The site on this gelsolin-like domain-containing protein from birds (Neognathae) poses a problem of mixed chemistry. An exposed strand offers backbone hydrogen bonds, nonpolar side chains lie along it and on a neighbouring helix, and acidic residues sit close by. A binder has to cover greasy surface while accommodating charged groups that are costly to take out of water. The structures and outcomes described here are computed from a structural model, and however plausible, they have not been checked by experiment.

The target sequence is: MDLSEVARSCPFNQSLLCPDDCFVLDTGAGGKVYVWKGRKANEQERQAALSVAEQTISRMGYSPHTQVEILPQGRETPLFKQFFSSWK

The starting binder, a nanobody of 118 residues, is: EVQLVESGGGLVQPGGSLRLSCTASGMSFLFSAMGWYRQAPGNQRELAATIRSNGKTEYADSVKGRFTISRDKNTVYLQMNSLKPEDTAVYYCHLRSGLLTPGNPDYWGQGTQVTVSS

Co-folded model of the target and the binder:
Amino acid sequence: MDLSEVARSCPFNQSLLCPDDCFVLDTGAGGKVYVWKGRKANEQERQAALSVAEQTISRMGYSPHTQVEILPQGRETPLFKQFFSSWK
Amino acid sequence: EVQLVESGGGLVQPGGSLRLSCTASGMSFLFSAMGWYRQAPGNQRELAATIRSNGKTEYADSVKGRFTISRDKNTVYLQMNSLKPEDTAVYYCHLRSGLLTPGNPDYWGQGTQVTVSS
């Protein structure tokens, strides 16, 4: 199977954001890195997500001024929501 | 890049036990789920067991009470007890990444054969 044809959607599916977990969204060079915190996520998951956000900035060579924005579930901003194909 | 390394498969008699392990590398401990799917010849790949990063577990009905999934950092284990011939399958380690970038968030191991036969 040729995975090079996997449809890249600018929008993600909202169902990827499970309340049990934290997620890091990397929007690329010049964008923000978002840390989304599910309401059921524990402290270890929060700390892991922050570490991954910092590692992503360093590993990808983004500007050291790259903004990390933390979004608790239910407090998502319109800019964050625009990366998802639909938001309810 | 995420790489998954599985081990622990093999041949076992009915009623026996096996323990599978899977270690994720190339990622700093952020995943939304890790676990095991299995595929017998001629069948679709199906969930066997999964564990979320917060420890919440889910099992297929066919394995409940016999399989136990657990996690230690970036390694997951599947303890398979009271094995039956219908458990014979290739078991694939699965990881869903908590780092969202364009592309598929699901990662799969190469698979390990489990054969339950007398």

Numbering runs sequentially along each chain and follows no antibody scheme. At the outset, the binder's CDR3 pairs with the target strand running from C22 to D26, its CDR2 faces the target's acidic D20 and D21, and its CDR1 reaches the helix carrying A49 and V52. Every substitution is in the binder, and each variant is built on and compared with the working design, the best one up to that point.

## Variant 1: G98H

After G98H in CDR3, the predicted affinity for the target is higher. Glycine offers only a backbone hydrogen bond to the target's V24. Histidine keeps that bond, lays its ring against the target's D21 and F23, and hydrogen-bonds to the backbone of C22. A side chain that can both cover surface and bond plausibly suits this partly polar spot.

CDR1 also resettles. The binder's F31 gains contact with the target's C22, F23 and V24, while S28 loses its hydrogen bond to Q55, L30 leaves A49 and S32 leaves D21. G98H enters the working design.

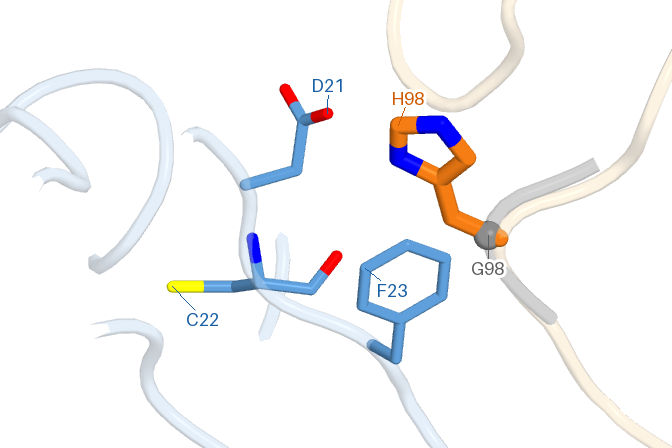
G98H beside the target's D21, C22 and F23, with the old side chain in gray, the new one in orange and target residues in blue. In every panel, a dashed line is a polar contact in that particular model; the text goes by what most predictions agree on, which may be fewer bonds.

## Variant 2: L100K

The computed binding call for L100K in CDR3 is a large loss. Leucine sits among the target's F12, F23 and L25, while its backbone bonds to V24 and D26. With lysine, the model finds no reliable placement for the binder, so there are no new contacts to inspect. The likely cause is the cost of bringing a charge into a nonpolar pocket. L100 stays.

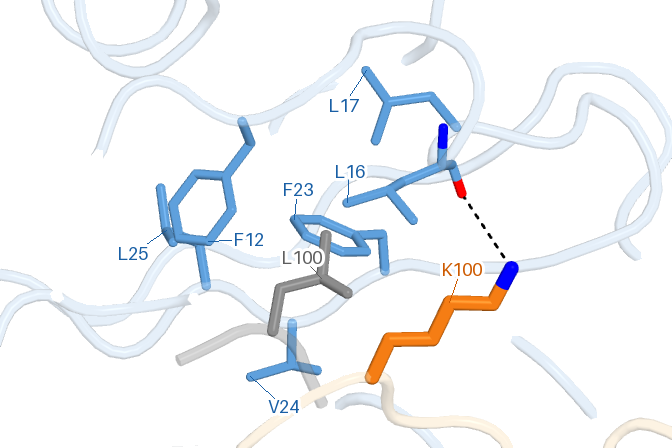
L100K among the target's F12, L16, F23 and L25.

## Variant 3: R52W and L99E

The variant with R52W in CDR2 and L99E in CDR3 is predicted to bind far less tightly than the working design. R52 forms a salt bridge with the target's D21, and L99 rests on its V24 and V52. Tryptophan cannot make that bridge, and glutamate brings a charge to a greasy surface. No dependable complex emerges, and either substitution could be responsible. Both are dropped.

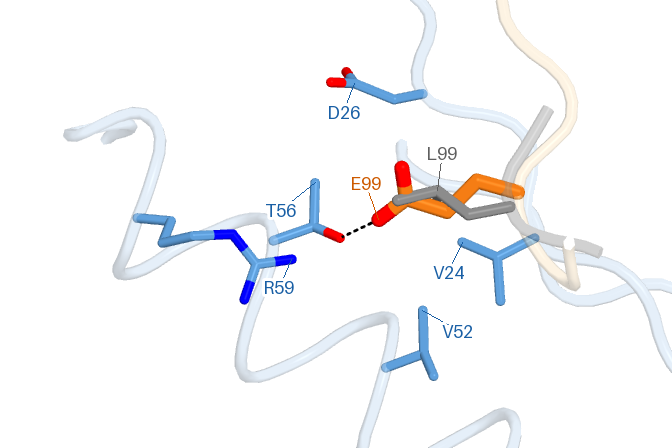
L99E with the target's V24, D26, V52, T56 and R59.

## Variant 4: A33D

After A33D in CDR1, the modelled affinity is higher. Alanine has no lasting contact with the target, and aspartate places a negative charge near the target's D21, which would ordinarily be unfavorable. Elsewhere, the binder's S53 gains a hydrogen bond to D21 and its L100 reaches the target's L16. The benefit may come from a small adjustment of the loops, since the aspartate's own surroundings do not explain it. A33D is carried forward.

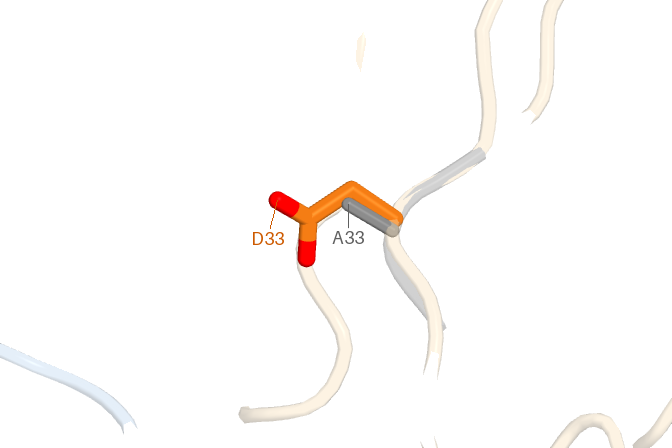
A33D, with no target residue near enough to be drawn.

## Variant 5: F31Y and G103L

The predicted call for F31Y in CDR1 with G103L in CDR3 is a large loss. F31 lies between the target's strand (C22, F23, V24) and helix (A48, A49, V52), whereas G103 has no consistent target contact. The model cannot settle on a bound arrangement for this variant. Tyrosine's hydroxyl may fit poorly in that nonpolar groove, or CDR3 may need glycine's flexibility, and the pairing leaves both explanations open. Neither substitution is kept.

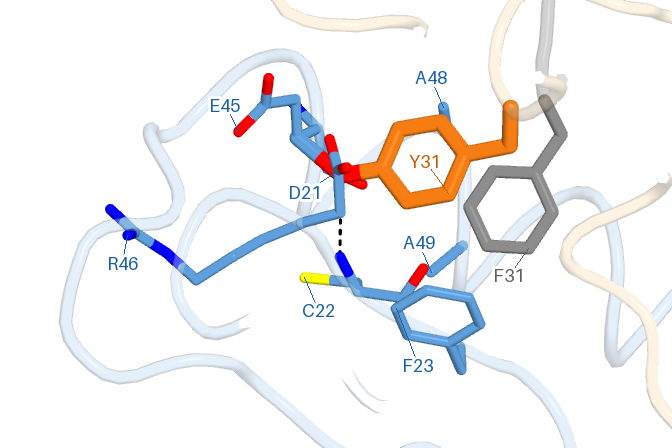
F31Y near the target's C22, F23, E45, A48 and A49.

## Variant 6: R52H and H98L

With R52H in CDR2 and H98L in CDR3, the complex is expected to be much weaker than that of the working design. R52 forms salt bridges with the target's D20 and D21 at this stage, and the H98 side chain bonds to the backbone of C22. A mostly neutral histidine is a poor stand-in for arginine's charge, and leucine's side chain cannot hydrogen-bond. The binder has no trustworthy modelled position, and the effects cannot be separated. The working design stands.

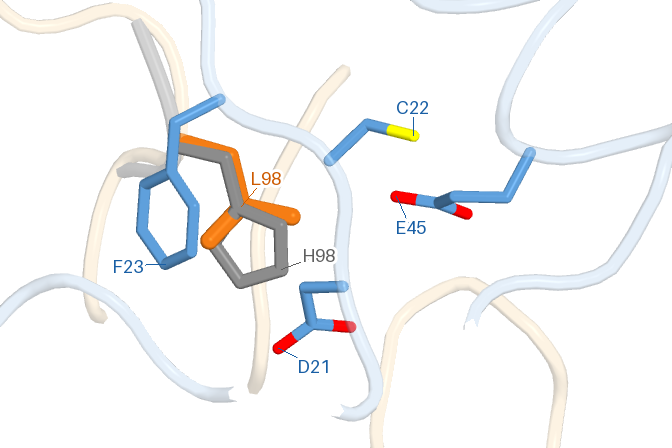
H98L beside the target's D21, C22, F23 and E45.

## Variant 7: R52Y

After R52Y in CDR2, the predicted affinity is lower. Arginine lies against the target's D20 and pairs with the charges of D20 and D21, while tyrosine makes no persistent contact. The binder also loses the salt bridge from K56 to D20 and the contact between L100 and L16. This single substitution suggests that a long, positive side chain suits the acidic loop better than a neutral ring does. R52 is retained.

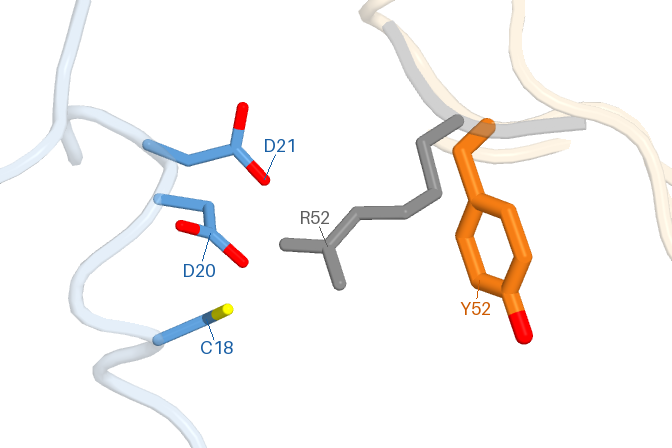
R52Y facing the target's C18, D20 and D21.

## Variant 8: F31G and K56S

The modelled call for F31G in CDR1 with K56S in CDR2 is a loss. Glycine vacates the groove between strand and helix, and serine gives up lysine's salt bridge to the target's D20. Neither new residue holds a contact, and the binder shifts. Its L30 now meets the target's V52, but R52 loses its bridge to D21 and P105 leaves L16. Lost packing and lost charge pairing could each contribute, and the variant is set aside.

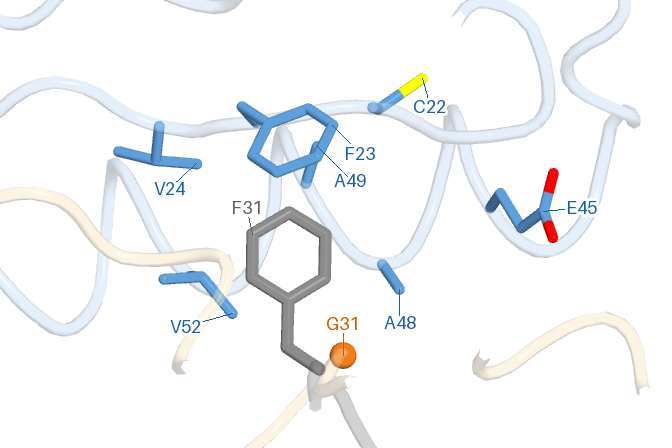
F31G with the target's C22, F23, V24, A48, A49 and V52.

## Variant 9: L99I and P105Y

The variant with L99I and P105Y, both in CDR3, is predicted to bind more tightly than the working design. Isoleucine covers the target's V24 and V52 just as leucine does, and its branched shape generally suits a strand-like backbone. Tyrosine keeps proline's contact with the target's L16 and extends to F12.

The binder's L30 gains the target's Q44 and its P102 gains C10, while F31 loses F23 and V24 and R96 loses L16. Wider coverage of the nonpolar loop is an attractive explanation, but neither substitution is tested alone. Both join the working design.

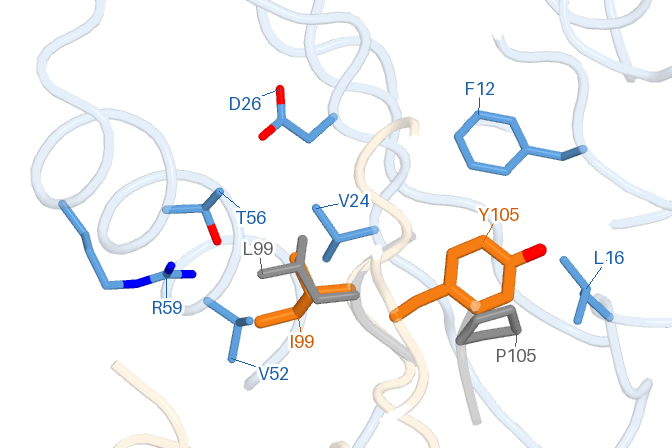
L99I and P105Y with the target's F12, L16, V24 and V52.

## Variant 10: I99N

After I99N in CDR3, the computed affinity is far lower. Asparagine still touches the target's V24 and V52 and adds a hydrogen bond to T56, and the binder's F31 regains F23 and V24. The contacts alone would therefore suggest an improvement. Most likely, an amide pressed against valines pays more for losing water than the new bond returns. I99 stays.

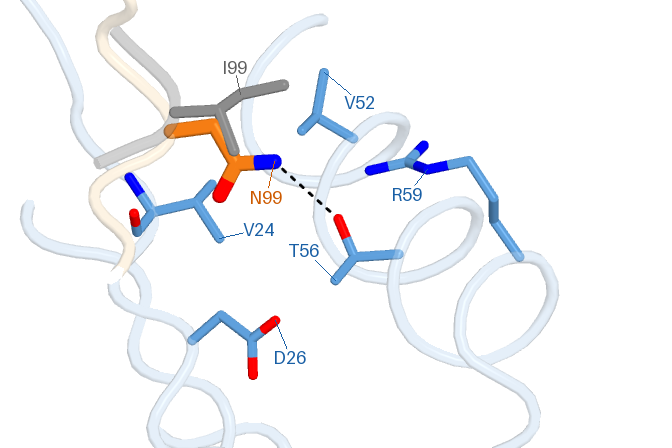
I99N near the target's V24, V52 and T56.

## Variant 11: F31M and N54S

The predicted call for F31M in CDR1 with N54S in CDR2 is a gain. Methionine keeps phenylalanine's contacts with the target's A48, A49 and V52, gives up C22 and E45, and reaches F23. Its flexible, nonpolar chain may follow the groove more easily than a rigid ring. At position 54, asparagine only grazes the target's D20 and D21, and serine is similarly peripheral to those residues and E45.

The binder's L30 also gains A48, and its R52 gains C18. The credit belongs to the pair, and both substitutions are carried forward.

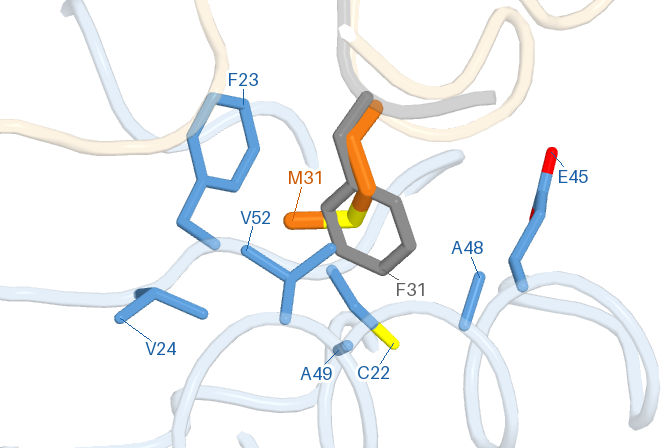
F31M between the target's F23 and V24 and its A48, A49 and V52.

## Variant 12: K56R

With K56R in CDR2, the complex is expected to bind about as tightly as the working design. Arginine preserves the salt bridge to the target's D20, though it lacks lysine's additional packing against that residue. Either positive side chain appears to serve here. With no clear advantage to the change, K56 remains.

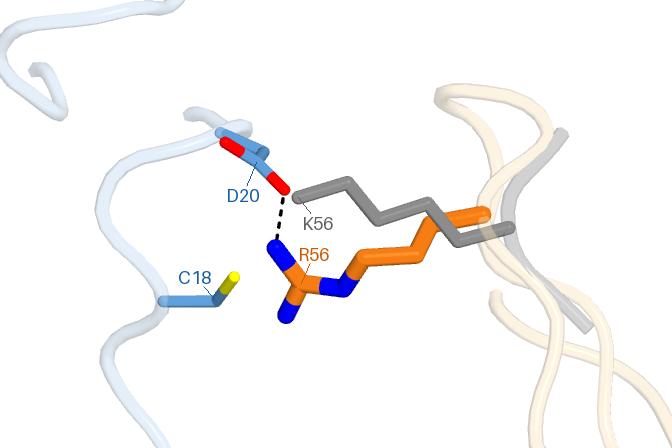
K56R near the target's C18 and D20.

## Variant 13: L30Y and Y105V

After L30Y in CDR1 and Y105V in CDR3, the predicted affinity is lower. Tyrosine at 30 keeps leucine's contacts with the target's Q44 and A48 and adds E45, while the binder's M31 gains V24. Valine at 105 no longer holds the target's F12 or L16, and P102 also loses F12. Uncovering that nonpolar loop is a plausible cost, although L30Y may contribute too. Neither is adopted.

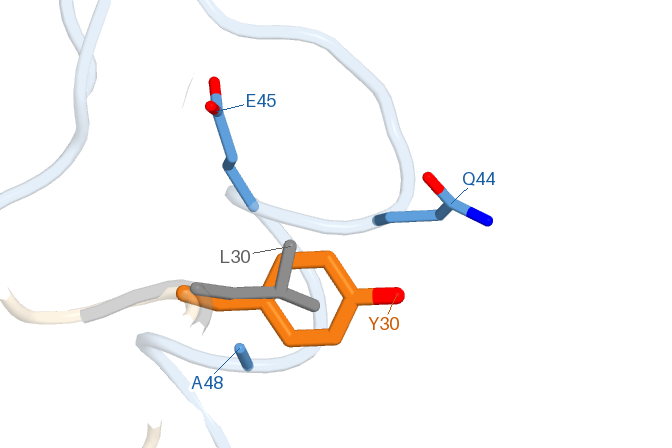
L30Y beside the target's Q44, E45 and A48.

## Variant 14: L30F and S54E

The computed call for L30F in CDR1 with S54E in CDR2 is a loss. Phenylalanine keeps the contact with the target's A48 but loses Q44. Glutamate replaces a small neutral residue with a negative charge close to the target's D20, D21 and E45. Repulsion is a reasonable suspect, but the ring's fit is not tested separately, and A33D shows that a nearby like charge need not be harmful. The working design is unchanged.

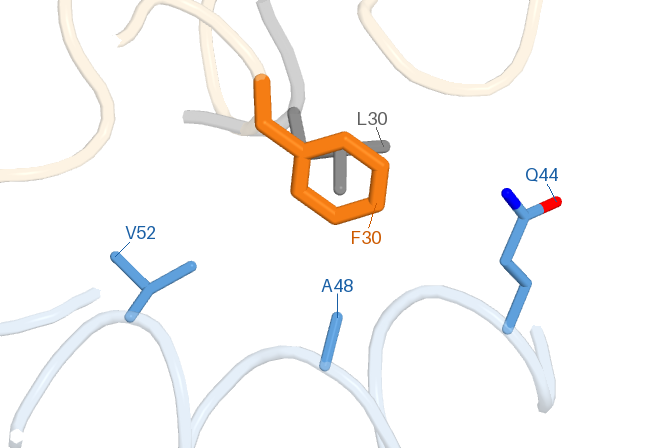
L30F with the target's Q44, A48 and V52, the old binder laid onto the new pose.

## Variant 15: L100G and P102W

The variant with L100G and P102W, both in CDR3, is predicted to bind much less tightly than the working design. Glycine preserves the backbone bonds to the target's V24 and D26 but abandons the pocket formed by F12, L16, F23 and L25. Tryptophan trades proline's contact with F12 for S9, C10 and T27, including a hydrogen bond to the T27 backbone. The binder's M31 loses F23. The new contacts apparently cannot make up for an empty pocket, though tryptophan may carry a cost of its own. Both are discarded.

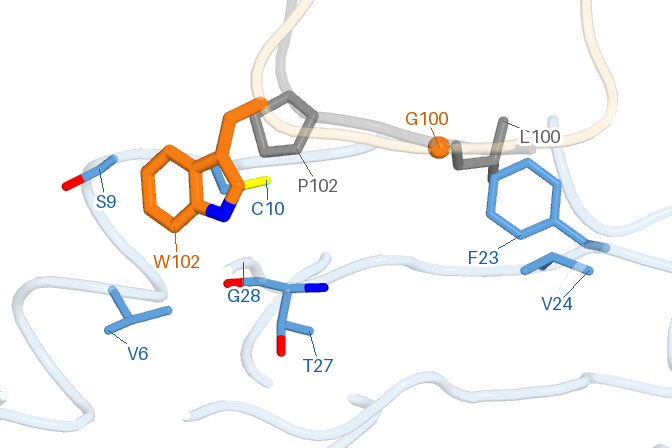
L100G and P102W with the target's S9, C10, F23, V24 and T27.

## Variant 16: I99M and L100S

After I99M and L100S in CDR3, the modelled affinity is far lower. Methionine keeps the target's V24 and V52 and adds T56. Serine still touches F12, F23 and L25, but loses L16 and the backbone bond to D26. Elsewhere, the binder's M31 leaves F23, P102 leaves F12, and S53 loses its hydrogen bond to D21. A small polar residue probably fills the pocket poorly, in keeping with the other replacements of L100, although I99M cannot be cleared. Neither is kept.

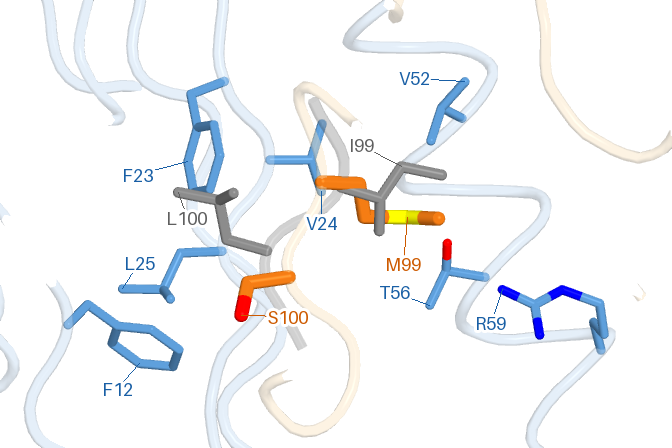
I99M and L100S with the target's F12, F23, V24, L25, V52 and T56.

## Variant 17: R52H and S54N

The predicted call for R52H with S54N, both in CDR2, is a large loss. In the current working design, arginine rests against the target's C18, whereas histidine only brushes D21. Asparagine, like serine, stays at the fringe of D20, D21 and E45, now also near N42, and the binder's M31 gains V24. These modest changes do not explain the size of the drop. Earlier working designs tolerate N54, so suspicion falls more on losing arginine's reach and charge, without proof. The variant is dropped.

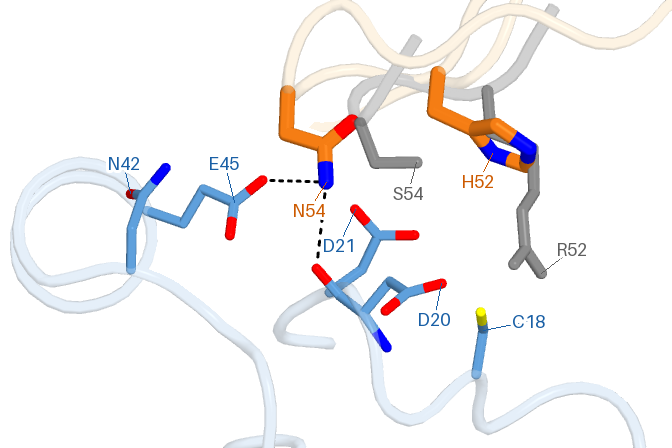
R52H and S54N near the target's C18, D20, D21, N42 and E45.

## Variant 18: M31V

With M31V in CDR1, the complex is expected to bind far less tightly than the working design. Valine keeps the target's A48, A49 and V52 but does not reach F23, and the binder's P102 loses F12. Both side chains are nonpolar, so length and shape probably matter. Methionine and phenylalanine can extend from the helix toward the strand, while short, branched valine seems to leave the groove underfilled. M31 stays.

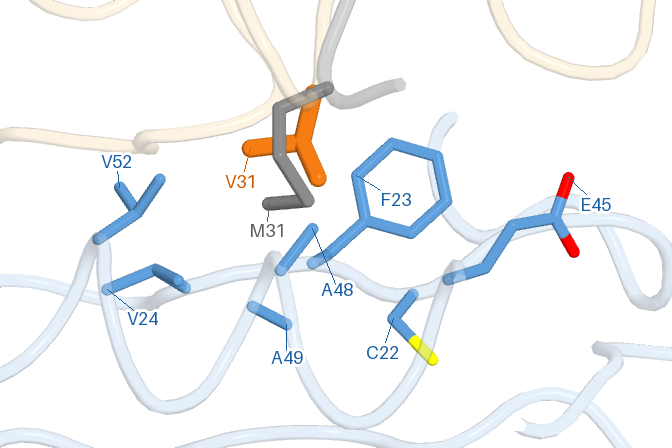
M31V with the target's F23, A48, A49 and V52.

## The final design and what the target wants

The best design overall is variant 11, which carries F31M, A33D, N54S, G98H, L99I and P105Y. It is predicted to bind far better than the starting nanobody, with moderate confidence in the modelled interface.

Its sequence is: EVQLVESGGGLVQPGGSLRLSCTASGMSFLMSDMGWYRQAPGNQRELAATIRSSGKTEYADSVKGRFTISRDKNTVYLQMNSLKPEDTAVYYCHLRSHILTPGNYDYWGQGTQVTVSS

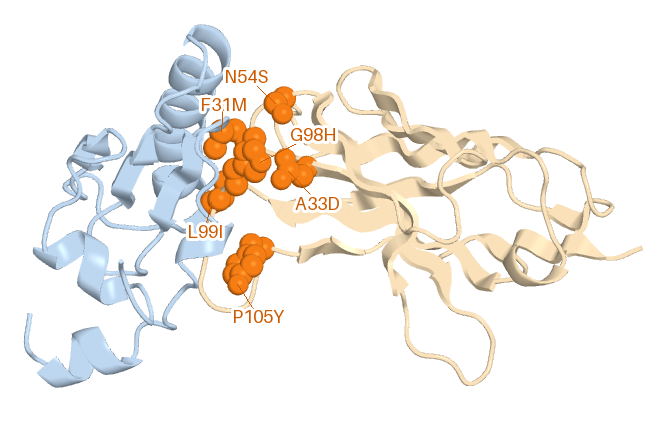
The whole final complex, with the target in pale blue, the binder in pale orange and the side chains that differ from the start as orange spheres.

The predictions favor a CDR3 that pairs its backbone with the target's V24 and D26 and fills the surfaces on either side. That means histidine at binder position 98 to bond with the C22 backbone, a nonpolar residue such as isoleucine at 99 against V24 and V52, and leucine at 100 in the pocket of F12, L16, F23 and L25. Tyrosine at 105 extends the coverage of F12 and L16, though its support comes from paired substitutions.

In CDR1, the model favors a long nonpolar side chain at 31, methionine or phenylalanine, between strand and helix, and neither aromatic replacement for L30 appears in an improved variant. Aspartate at 33 helps for reasons that remain unclear. Facing the acidic loop, the preferred residues are arginine at 52, lysine or arginine at 56 to pair with D20, and a small neutral residue at 54.

The predictions argue most clearly against a charge at 100, an amide at 99, a short side chain at 31 and a neutral ring in place of R52. Shrinking L100 and putting an acid at 54 also look unfavorable, though each appears only alongside another change. On this target, an added hydrogen bond is not expected to make up for a poor fit to the nonpolar surfaces.